Replacements at the Interface of a Two-Helix Minibinder for a Diguanylate Cyclase from Desulfobacter postgatei

The target was a diguanylate cyclase from Desulfobacter postgatei, possibly a single domain of the full protein; enzymes of this class make the bacterial signalling molecule cyclic di-GMP. The site addressed here poses a mixed chemical problem. Acidic and basic side chains lie close together around a small nonpolar patch on a helix, so a binder must match charges of both signs while also covering greasy surface. All structures and outcomes reported here were computed by a structure prediction model; none was measured in an assay.

Target sequence: MNQLDMMATRDVLTRVLTRKRFFELGEPLFNASGSELYVLMIDIDYLKKINDQYGHDVGDIVLKTVANVIKDVLPPDAIFGRMGGKDFSVMYTAQTHEVSMDIVSDILKTVAETRIPLKDGSAVSCTISIGIGRKYPEFNSLGSLLQEADITLCQAKESGRNTSIFRDR
Starting binder sequence: SIDEEIIEENFEMLVEIAEKIEKKIDKKNLSKEEIEDLEEILYMIKDKLEILMIEMDELGIDNPELLERIKEMKKEVEELLRRL

This is the structural model for those sequences.
């Protein structure tokens, strides 16, 4: 894969998929799946505070580290992309709701437990908040399912951060 | 019309989140960190309300009552941001 193709499909900083590539891969999976399909919207808690206190170089290290930790927990065929400055999205299928919730719990725990070493020998840590969407028959598009997860992410932040919210329908 | 039902449900969830934030603001004695936390969430709510209106337009949903409720809620969120 050449450098121009990597620039078109991968985020330069984190090397997860770009928003465009996420949708290109995600739309077929959405159309081929039923209620086994889950999406996550993930946001790094207090990233602005980290940038303000330690500088943008440290914020970039945090973004890279969090992305790598999430990738290592996810199923190998999960679709993982960056949607914005501090936002990530994930799609995967799971055999049961319990399996899906275990994946989400593992992501939350592993990020919270990760120490991020800095050049001066100190370390920072952070948490994430996760909004969860499950595909139900009323969702006609990947976009509408991601919006469900985006709103439950807002709930996760309001309820105290470092948590996930799922809306049972 | 199922797209419209999803938009209404999403709107009602955003309203519920904003109401919880309003109660926290009304209690007073918020720390600087608490203010910044609430500001972030209110900006998220404001952005999501705008997205709902864009979606209604793109889907051709003709519901002026819902559109007006969303606009009113957006103004309420802007007032909450100003009060912080």

The starting binder, a minibinder of 84 residues, was predicted to use its first two helices. On helix 1, Ile2 and Ile6 lay against target Glu138, with Ile6 also touching target Phe139, and Asp3 hydrogen-bonded to target Asn140. Glu9 formed salt bridges with target Arg167 and Arg169. Asn10, Met13 and Leu14 contacted target Ile151, Ile17 covered target Cys154, Gln155 and Glu158, and Lys20 and Lys24 met target Glu158. On helix 2, Glu33 paired with target Lys49, Asp37 with target Arg161, and Glu40 with target Lys86, Lys157 and Arg161. Ile41, Met44 and Ile45 covered target residues between Leu153 and Glu158, and Lys48 paired with target Asp150. This was the first parent sequence.

The first variant carried Lys28 to Gly, in the loop between the two helices. Against the target, this replacement was predicted to make for an essentially unchanged binder, and the parent sequence was retained. Lys28 had no steady contact with the target, and neither did Gly28. The likely reason for the neutral result is that this side chain took no part in the interface.

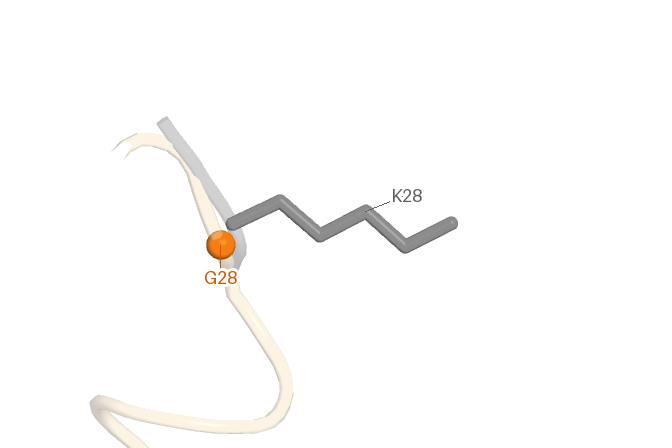
Close-up of Lys28 to Gly, with the old side chain in gray, the new one in orange and target residues, where drawn, in blue; here none is close enough to appear. Here and below, any dashes link polar atoms that lie close in one sampled model; a bond that most other predictions lack is treated as absent in the text.

Ile41 to Tyr, on helix 2, was tested next. The model suggested that this replacement left affinity for the target far lower than before, so Ile41 was kept. In the parent sequence, Ile41 packed against target Lys157 and Glu158. No dependable placement was predicted for the Tyr41 variant, so its contacts could not be read. The larger, more polar tyrosine may simply not have fitted where isoleucine did.

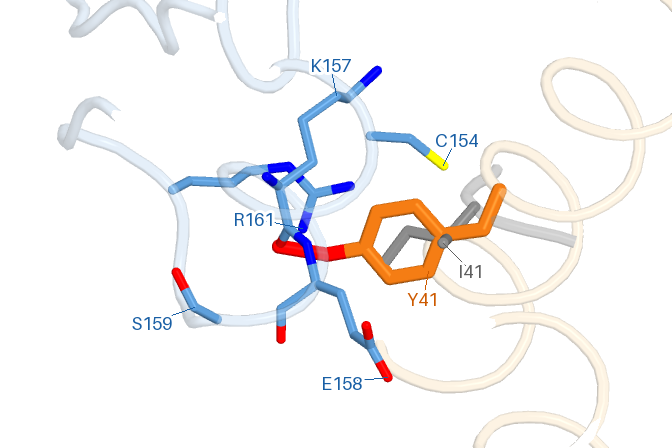
Close-up of Ile41 to Tyr, with target Cys154, Lys157, Glu158, Ser159 and Arg161.

The next variant carried Ile45 to Tyr, one helical turn further along helix 2. It was predicted to bind the target much more loosely, and the parent sequence stood. Ile45 had packed on target Cys154, whereas Tyr45 held no steady contact. Nearby, binder Ile41 lost its contact with target Lys157, while binder Met13 gained one with target Thr152. The bulk of the aromatic ring was a plausible cause.

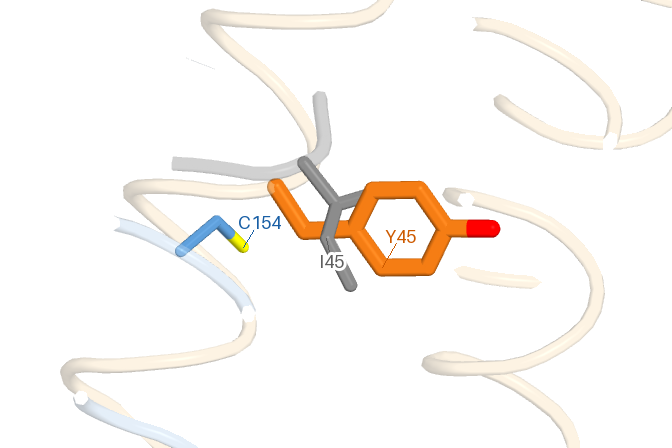
Close-up of Ile45 to Tyr, with target Cys154.

Ile45 to Asp was tested at the same position. Its effect on binding was predicted to be close to neutral, and the parent sequence was again retained. Asp45 made only marginal contact with target Cys154, and the salt bridge between binder Asp37 and target Arg161 was no longer seen. In exchange, binder Lys48 touched target Ile151 and binder Ile51 touched target Gln147. Losing most of the Cys154 contact was therefore tolerated here, which suggests that the size of tyrosine did more harm than the missing contact.

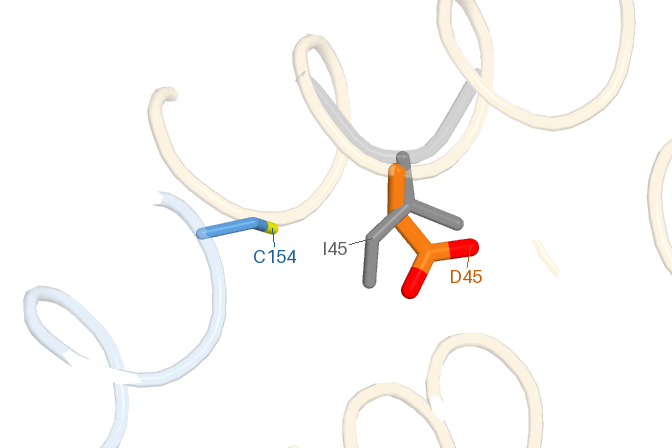
Close-up of Ile45 to Asp, with target Cys154.

Glu40 to Ala removed an acidic side chain from the middle of helix 2. Compared with the parent sequence, the variant was predicted to be weaker, and Glu40 was kept. Glu40 had formed salt bridges with target Lys86, Lys157 and Arg161, despite lying near the like-charged target Asp43. Ala40 made no steady contact, and binder Asp37 lost its packing against target Arg161. The loss of a negative charge facing three basic residues probably accounted for the decline.

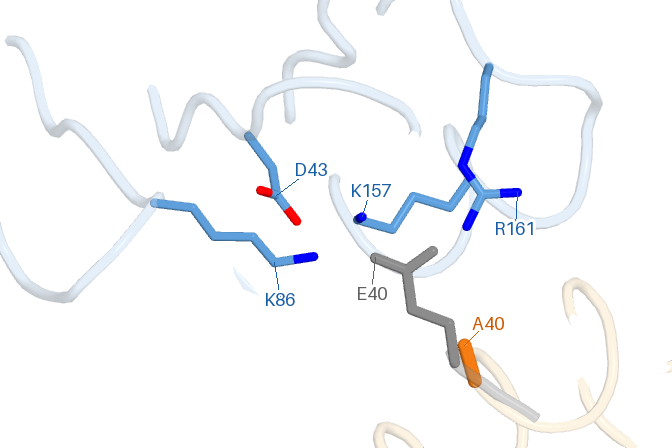
Close-up of Glu40 to Ala, with target Asp43, Lys86, Lys157 and Arg161.

Leu14 to Gln placed a polar side chain in the middle of helix 1. The predicted direction for binding was sharply downward, and the parent sequence was unchanged. Leu14 had packed on target Ile151; Gln14 only grazed target Asp150 and Cys154, and the whole binder shifted on the target. Binder Ile6 exchanged target Glu138 for Gln147, Met13 lost target Arg167, and Ile17 lost target Cys154. Binder Asp3 gained a hydrogen bond to target Ser144, but Glu9 came near target Glu148, which carries the same charge. A polar amide was probably a poor substitute for leucine against a nonpolar isoleucine.

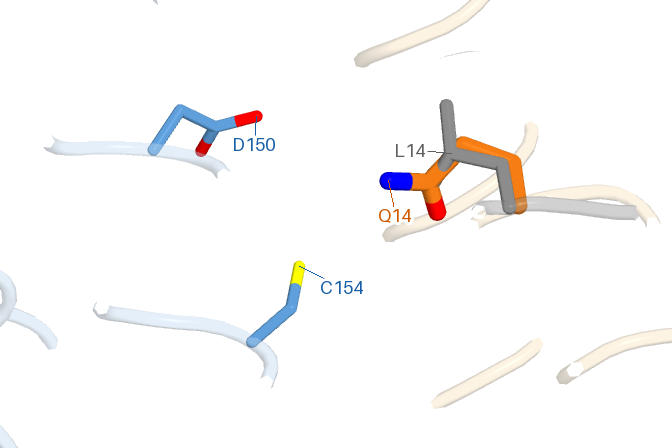
Close-up of Leu14 to Gln, with the old binder laid onto the new pose and target Asp150 and Cys154 drawn.

Lys48 to Arg exchanged one basic side chain for another near the end of the helix 2 contact surface. The variant was predicted to bind the target about as well as the parent sequence, which was retained. Arg48 kept both the packing and the salt bridge that Lys48 had made with target Asp150, and binder Glu40 additionally packed on target Lys157. The conserved positive charge offers a simple explanation for the similar result.

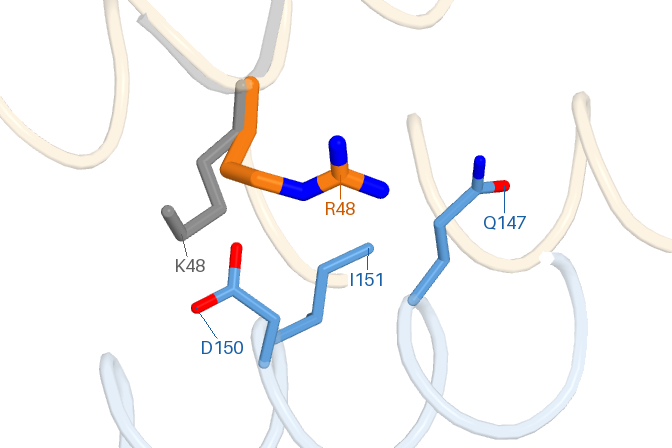
Close-up of Lys48 to Arg, with target Gln147, Asp150 and Ile151.

Position 45 was examined once more with Ile45 to Phe. Against the target, this replacement was predicted to make for a far worse binder, so Ile45 remained. Phe45 still packed on target Cys154, as Ile45 had. Binder Lys48 gained a contact with target Ile151, while binder Asp37 lost its packing on target Arg161. Since the direct contact survived, the listed contacts do not fully explain the size of the drop; crowding by an aromatic ring is an inference that would cover both Phe45 and Tyr45.

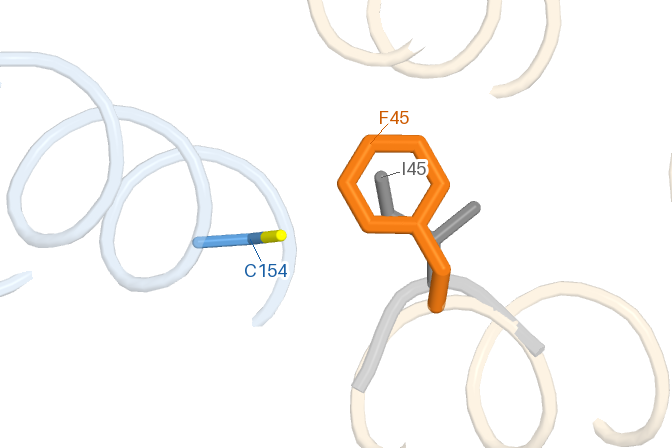
Close-up of Ile45 to Phe, with target Cys154.

Glu40 to Val returned to the acidic position on helix 2. The model suggested that it left affinity for the target far below that of the parent sequence, and Glu40 was kept. Val40 made only slight contact with target Arg161, and the three salt bridges were gone. Binder Asp37 again lost its packing on target Arg161. The backbone of binder Glu9 gained a hydrogen bond to target Arg167, and Met13 gained target Thr152, without offsetting the predicted loss. An uncharged, nonpolar side chain probably suited these basic neighbors poorly.

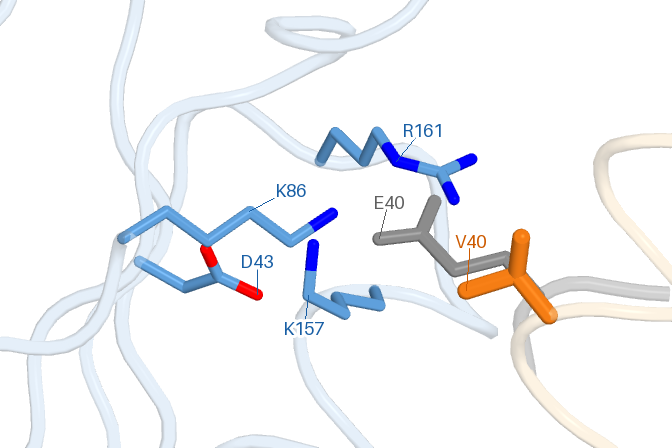
Close-up of Glu40 to Val, with target Asp43, Lys86, Lys157 and Arg161.

Asn10 to His altered a polar position on helix 1. The replacement was predicted to be a gain for binding, and the variant became the new parent sequence, with His10 carried forward. Asn10 had packed only on target Ile151. His10 kept that contact, added packing on target Gln147 and Glu148, and formed a hydrogen bond to Glu148. A larger side chain that was still able to hydrogen-bond probably made fuller use of this mixed surface.

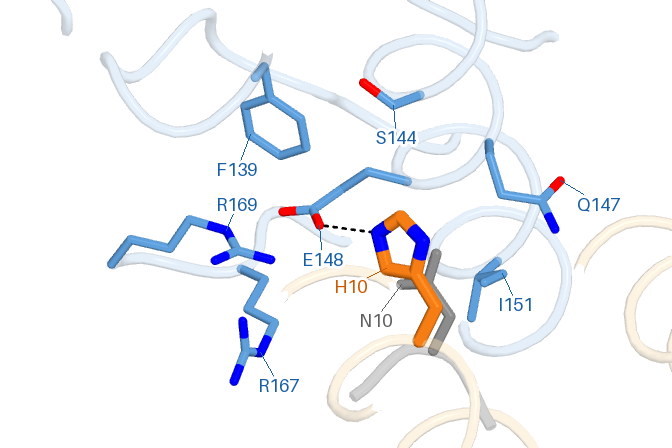
Close-up of Asn10 to His, with target Phe139, Ser144, Gln147, Glu148, Ile151, Arg167 and Arg169.

In the His10 background, Glu40 to Asn was tested. It was predicted to be much weaker than the parent sequence, which was left as it was. Asn40 had no steady contact with the target, and the binder shifted. Binder His10 lost both its hydrogen bond and its packing with target Glu148, and Ile6 moved from target Glu138 to Gln147, while Asp3 gained packing and a hydrogen bond with target Ser144. The shorter, uncharged side chain could not replace the salt bridges of Glu40, which may have helped to hold the original placement.

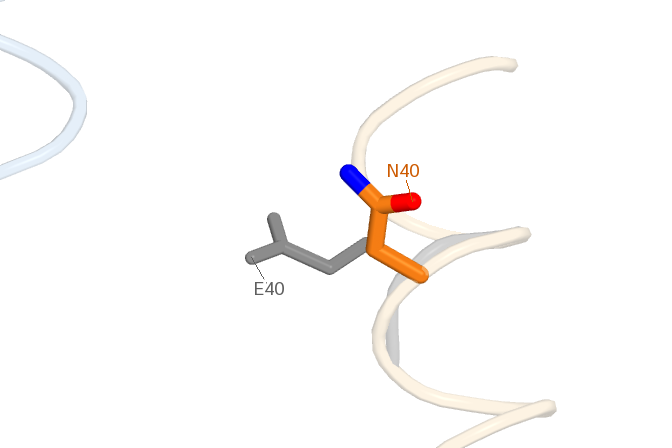
Close-up of Glu40 to Asn, with the old binder laid onto the new pose and no target residue close enough to be drawn.

Ile17 to Asn introduced a polar side chain on helix 1. The variant was predicted to bind the target far more loosely, and Ile17 was retained. In the parent sequence, Ile17 packed on target Cys154, Gln155 and Glu158. The model gave no reliable placement for the Asn17 variant, so the replaced contacts cannot be described. Loss of nonpolar surface at a buried contact is the likeliest reason.

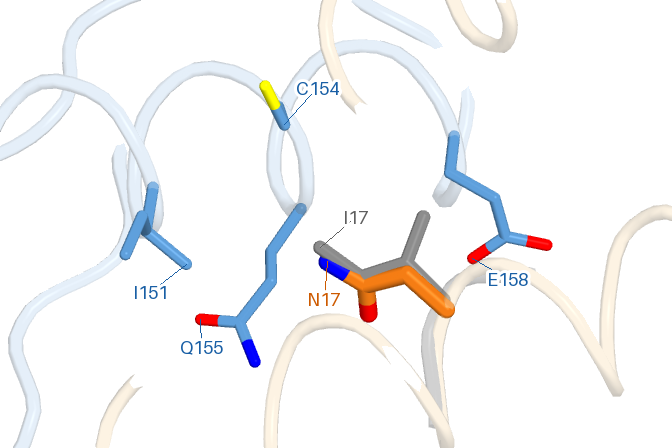
Close-up of Ile17 to Asn, with the variant laid onto the earlier design's pose and target Ile151, Cys154, Gln155 and Glu158 drawn.

His10 to Ile tested a nonpolar side chain at the recently changed position. Against the target, it was predicted to make for a far worse binder, and His10 stayed. Ile10 kept the packing on target Gln147 and Ile151 but lost both the packing and the hydrogen bond with target Glu148. Binder Glu9 gained packing on target Arg167. The result suggests that polar contact with Glu148 mattered, since isoleucine cannot hydrogen-bond through its side chain.

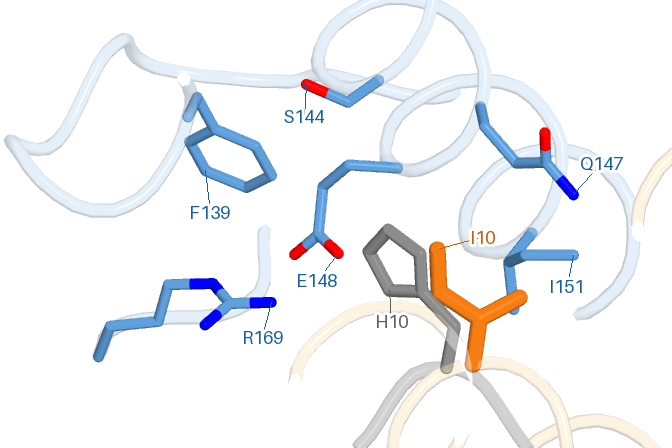
Close-up of His10 to Ile, with target Phe139, Ser144, Gln147, Glu148, Ile151 and Arg169.

Lys20 to Glu reversed a charge on helix 1. It was predicted to be a severe loss for binding, and Lys20 was kept. Lys20 had packed on target Glu158, and no trustworthy placement emerged for the Glu20 variant. Repulsion between two acidic side chains would be a reasonable explanation.

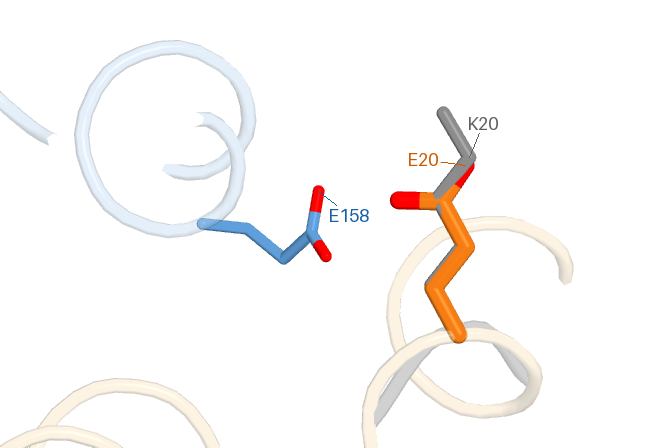
Close-up of Lys20 to Glu, with the variant laid onto the earlier design's pose and target Glu158 drawn.

Glu40 to Arg reversed the charge on helix 2. The predicted direction for binding was downward, and the parent sequence was unchanged. Arg40 lay near target Arg161, a residue of like charge, in place of the former salt bridges. Binder Asp37 lost its packing on target Arg161 and Met44 lost target Leu153, although Ile21 gained target Glu158. A positive charge was probably unwelcome among basic target residues.

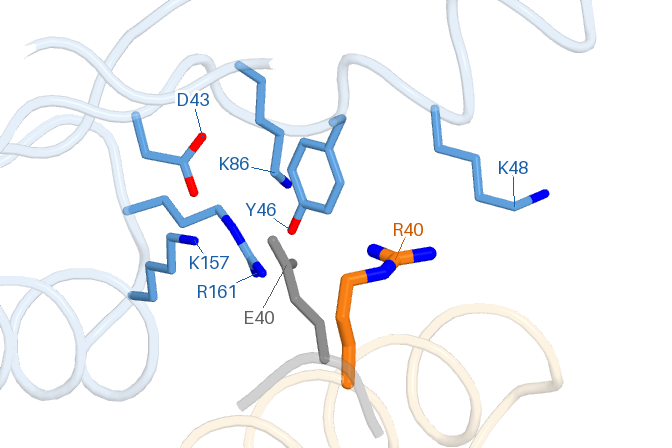
Close-up of Glu40 to Arg, with target Asp43, Tyr46, Lys48, Lys86, Lys157 and Arg161.

Glu40 to Gln kept nearly the same size and shape but removed the charge. The model suggested lower affinity for the target than that of the parent sequence, so Glu40 remained. Gln40 formed a hydrogen bond to target Arg161, and binder Ile21 gained packing on target Glu158, but the salt bridges with target Lys86, Lys157 and Arg161 were absent. Because glutamine is so similar in shape, charge itself appeared to matter here.

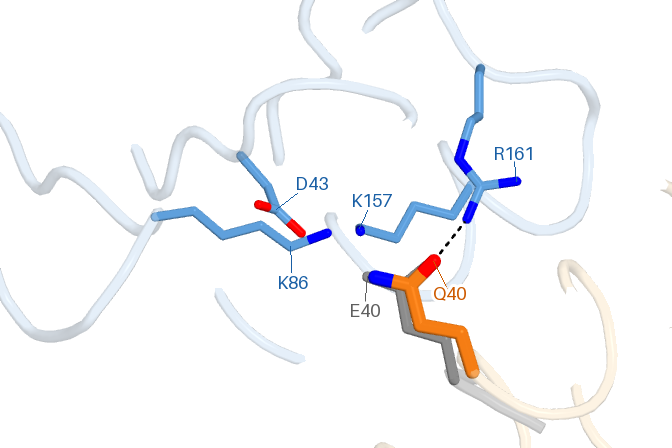
Close-up of Glu40 to Gln, with target Asp43, Lys86, Lys157 and Arg161.

Lys48 to Phe placed an aromatic side chain on helix 2. The variant was predicted to be stronger than the parent sequence and replaced it, so Phe48 was carried forward alongside His10. The salt bridge with target Asp150 was lost, but Phe48 still packed on Asp150 and gained packing on target Ile151. The added nonpolar contact probably outweighed the lost charge pairing.

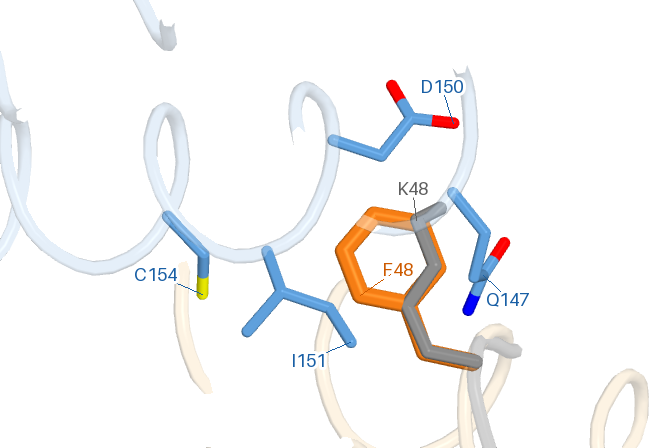
Close-up of Lys48 to Phe, with target Gln147, Asp150, Ile151 and Cys154.

The overall best design therefore combined Asn10 to His with Lys48 to Phe. It was predicted to bind far better than the starting binder, with a confidently modelled interface that otherwise kept the contacts of the start.

Final binder sequence: SIDEEIIEEHFEMLVEIAEKIEKKIDKKNLSKEEIEDLEEILYMIKDFLEILMIEMDELGIDNPELLERIKEMKKEVEELLRRL

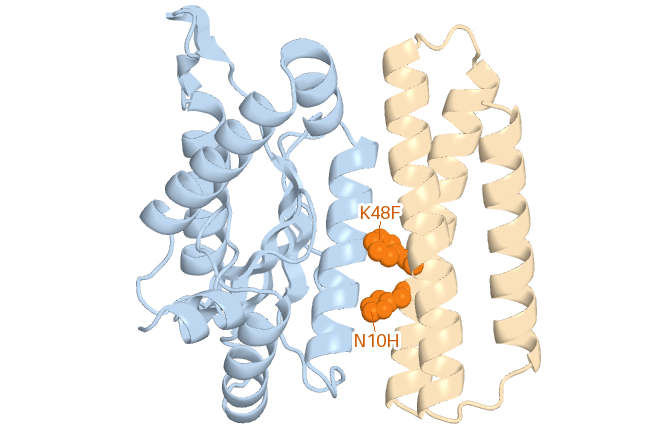
The whole final complex, with the target in pale blue, the binder in pale orange and the side chains that differ from the start, His10 and Phe48, as orange spheres.

Taken together, the predictions favor a binder that treats this site as nonpolar helix surface bordered by charge. Around target Ile151 and Cys154, they favor nonpolar side chains at binder positions 14 and 17, where glutamine and asparagine, respectively, were predicted to be very costly. Position 41 favored isoleucine over tyrosine. Position 45 tolerated isoleucine or aspartate but neither phenylalanine nor tyrosine, so large aromatic rings are best avoided there. Position 48 accepted lysine or arginine opposite target Asp150, yet phenylalanine, which also reached Ile151, was predicted to do better.

Charge placement was equally specific. Position 40 favored glutamate facing target Lys86, Lys157 and Arg161; alanine, valine, asparagine, arginine and glutamine were all predicted to weaken binding. Position 20 favored lysine near target Glu158, and glutamate should be avoided. At position 10, histidine suited the combination of target Gln147, Glu148 and Ile151 better than asparagine did, and isoleucine gave up the Glu148 contacts at a large predicted cost. Position 28 lay outside the interface and appeared free to vary. Binder Asp3, Glu9, Lys24, Glu33 and Asp37 also made polar or charged contacts, but they were never replaced, so their importance remains an inference from the modelled structure.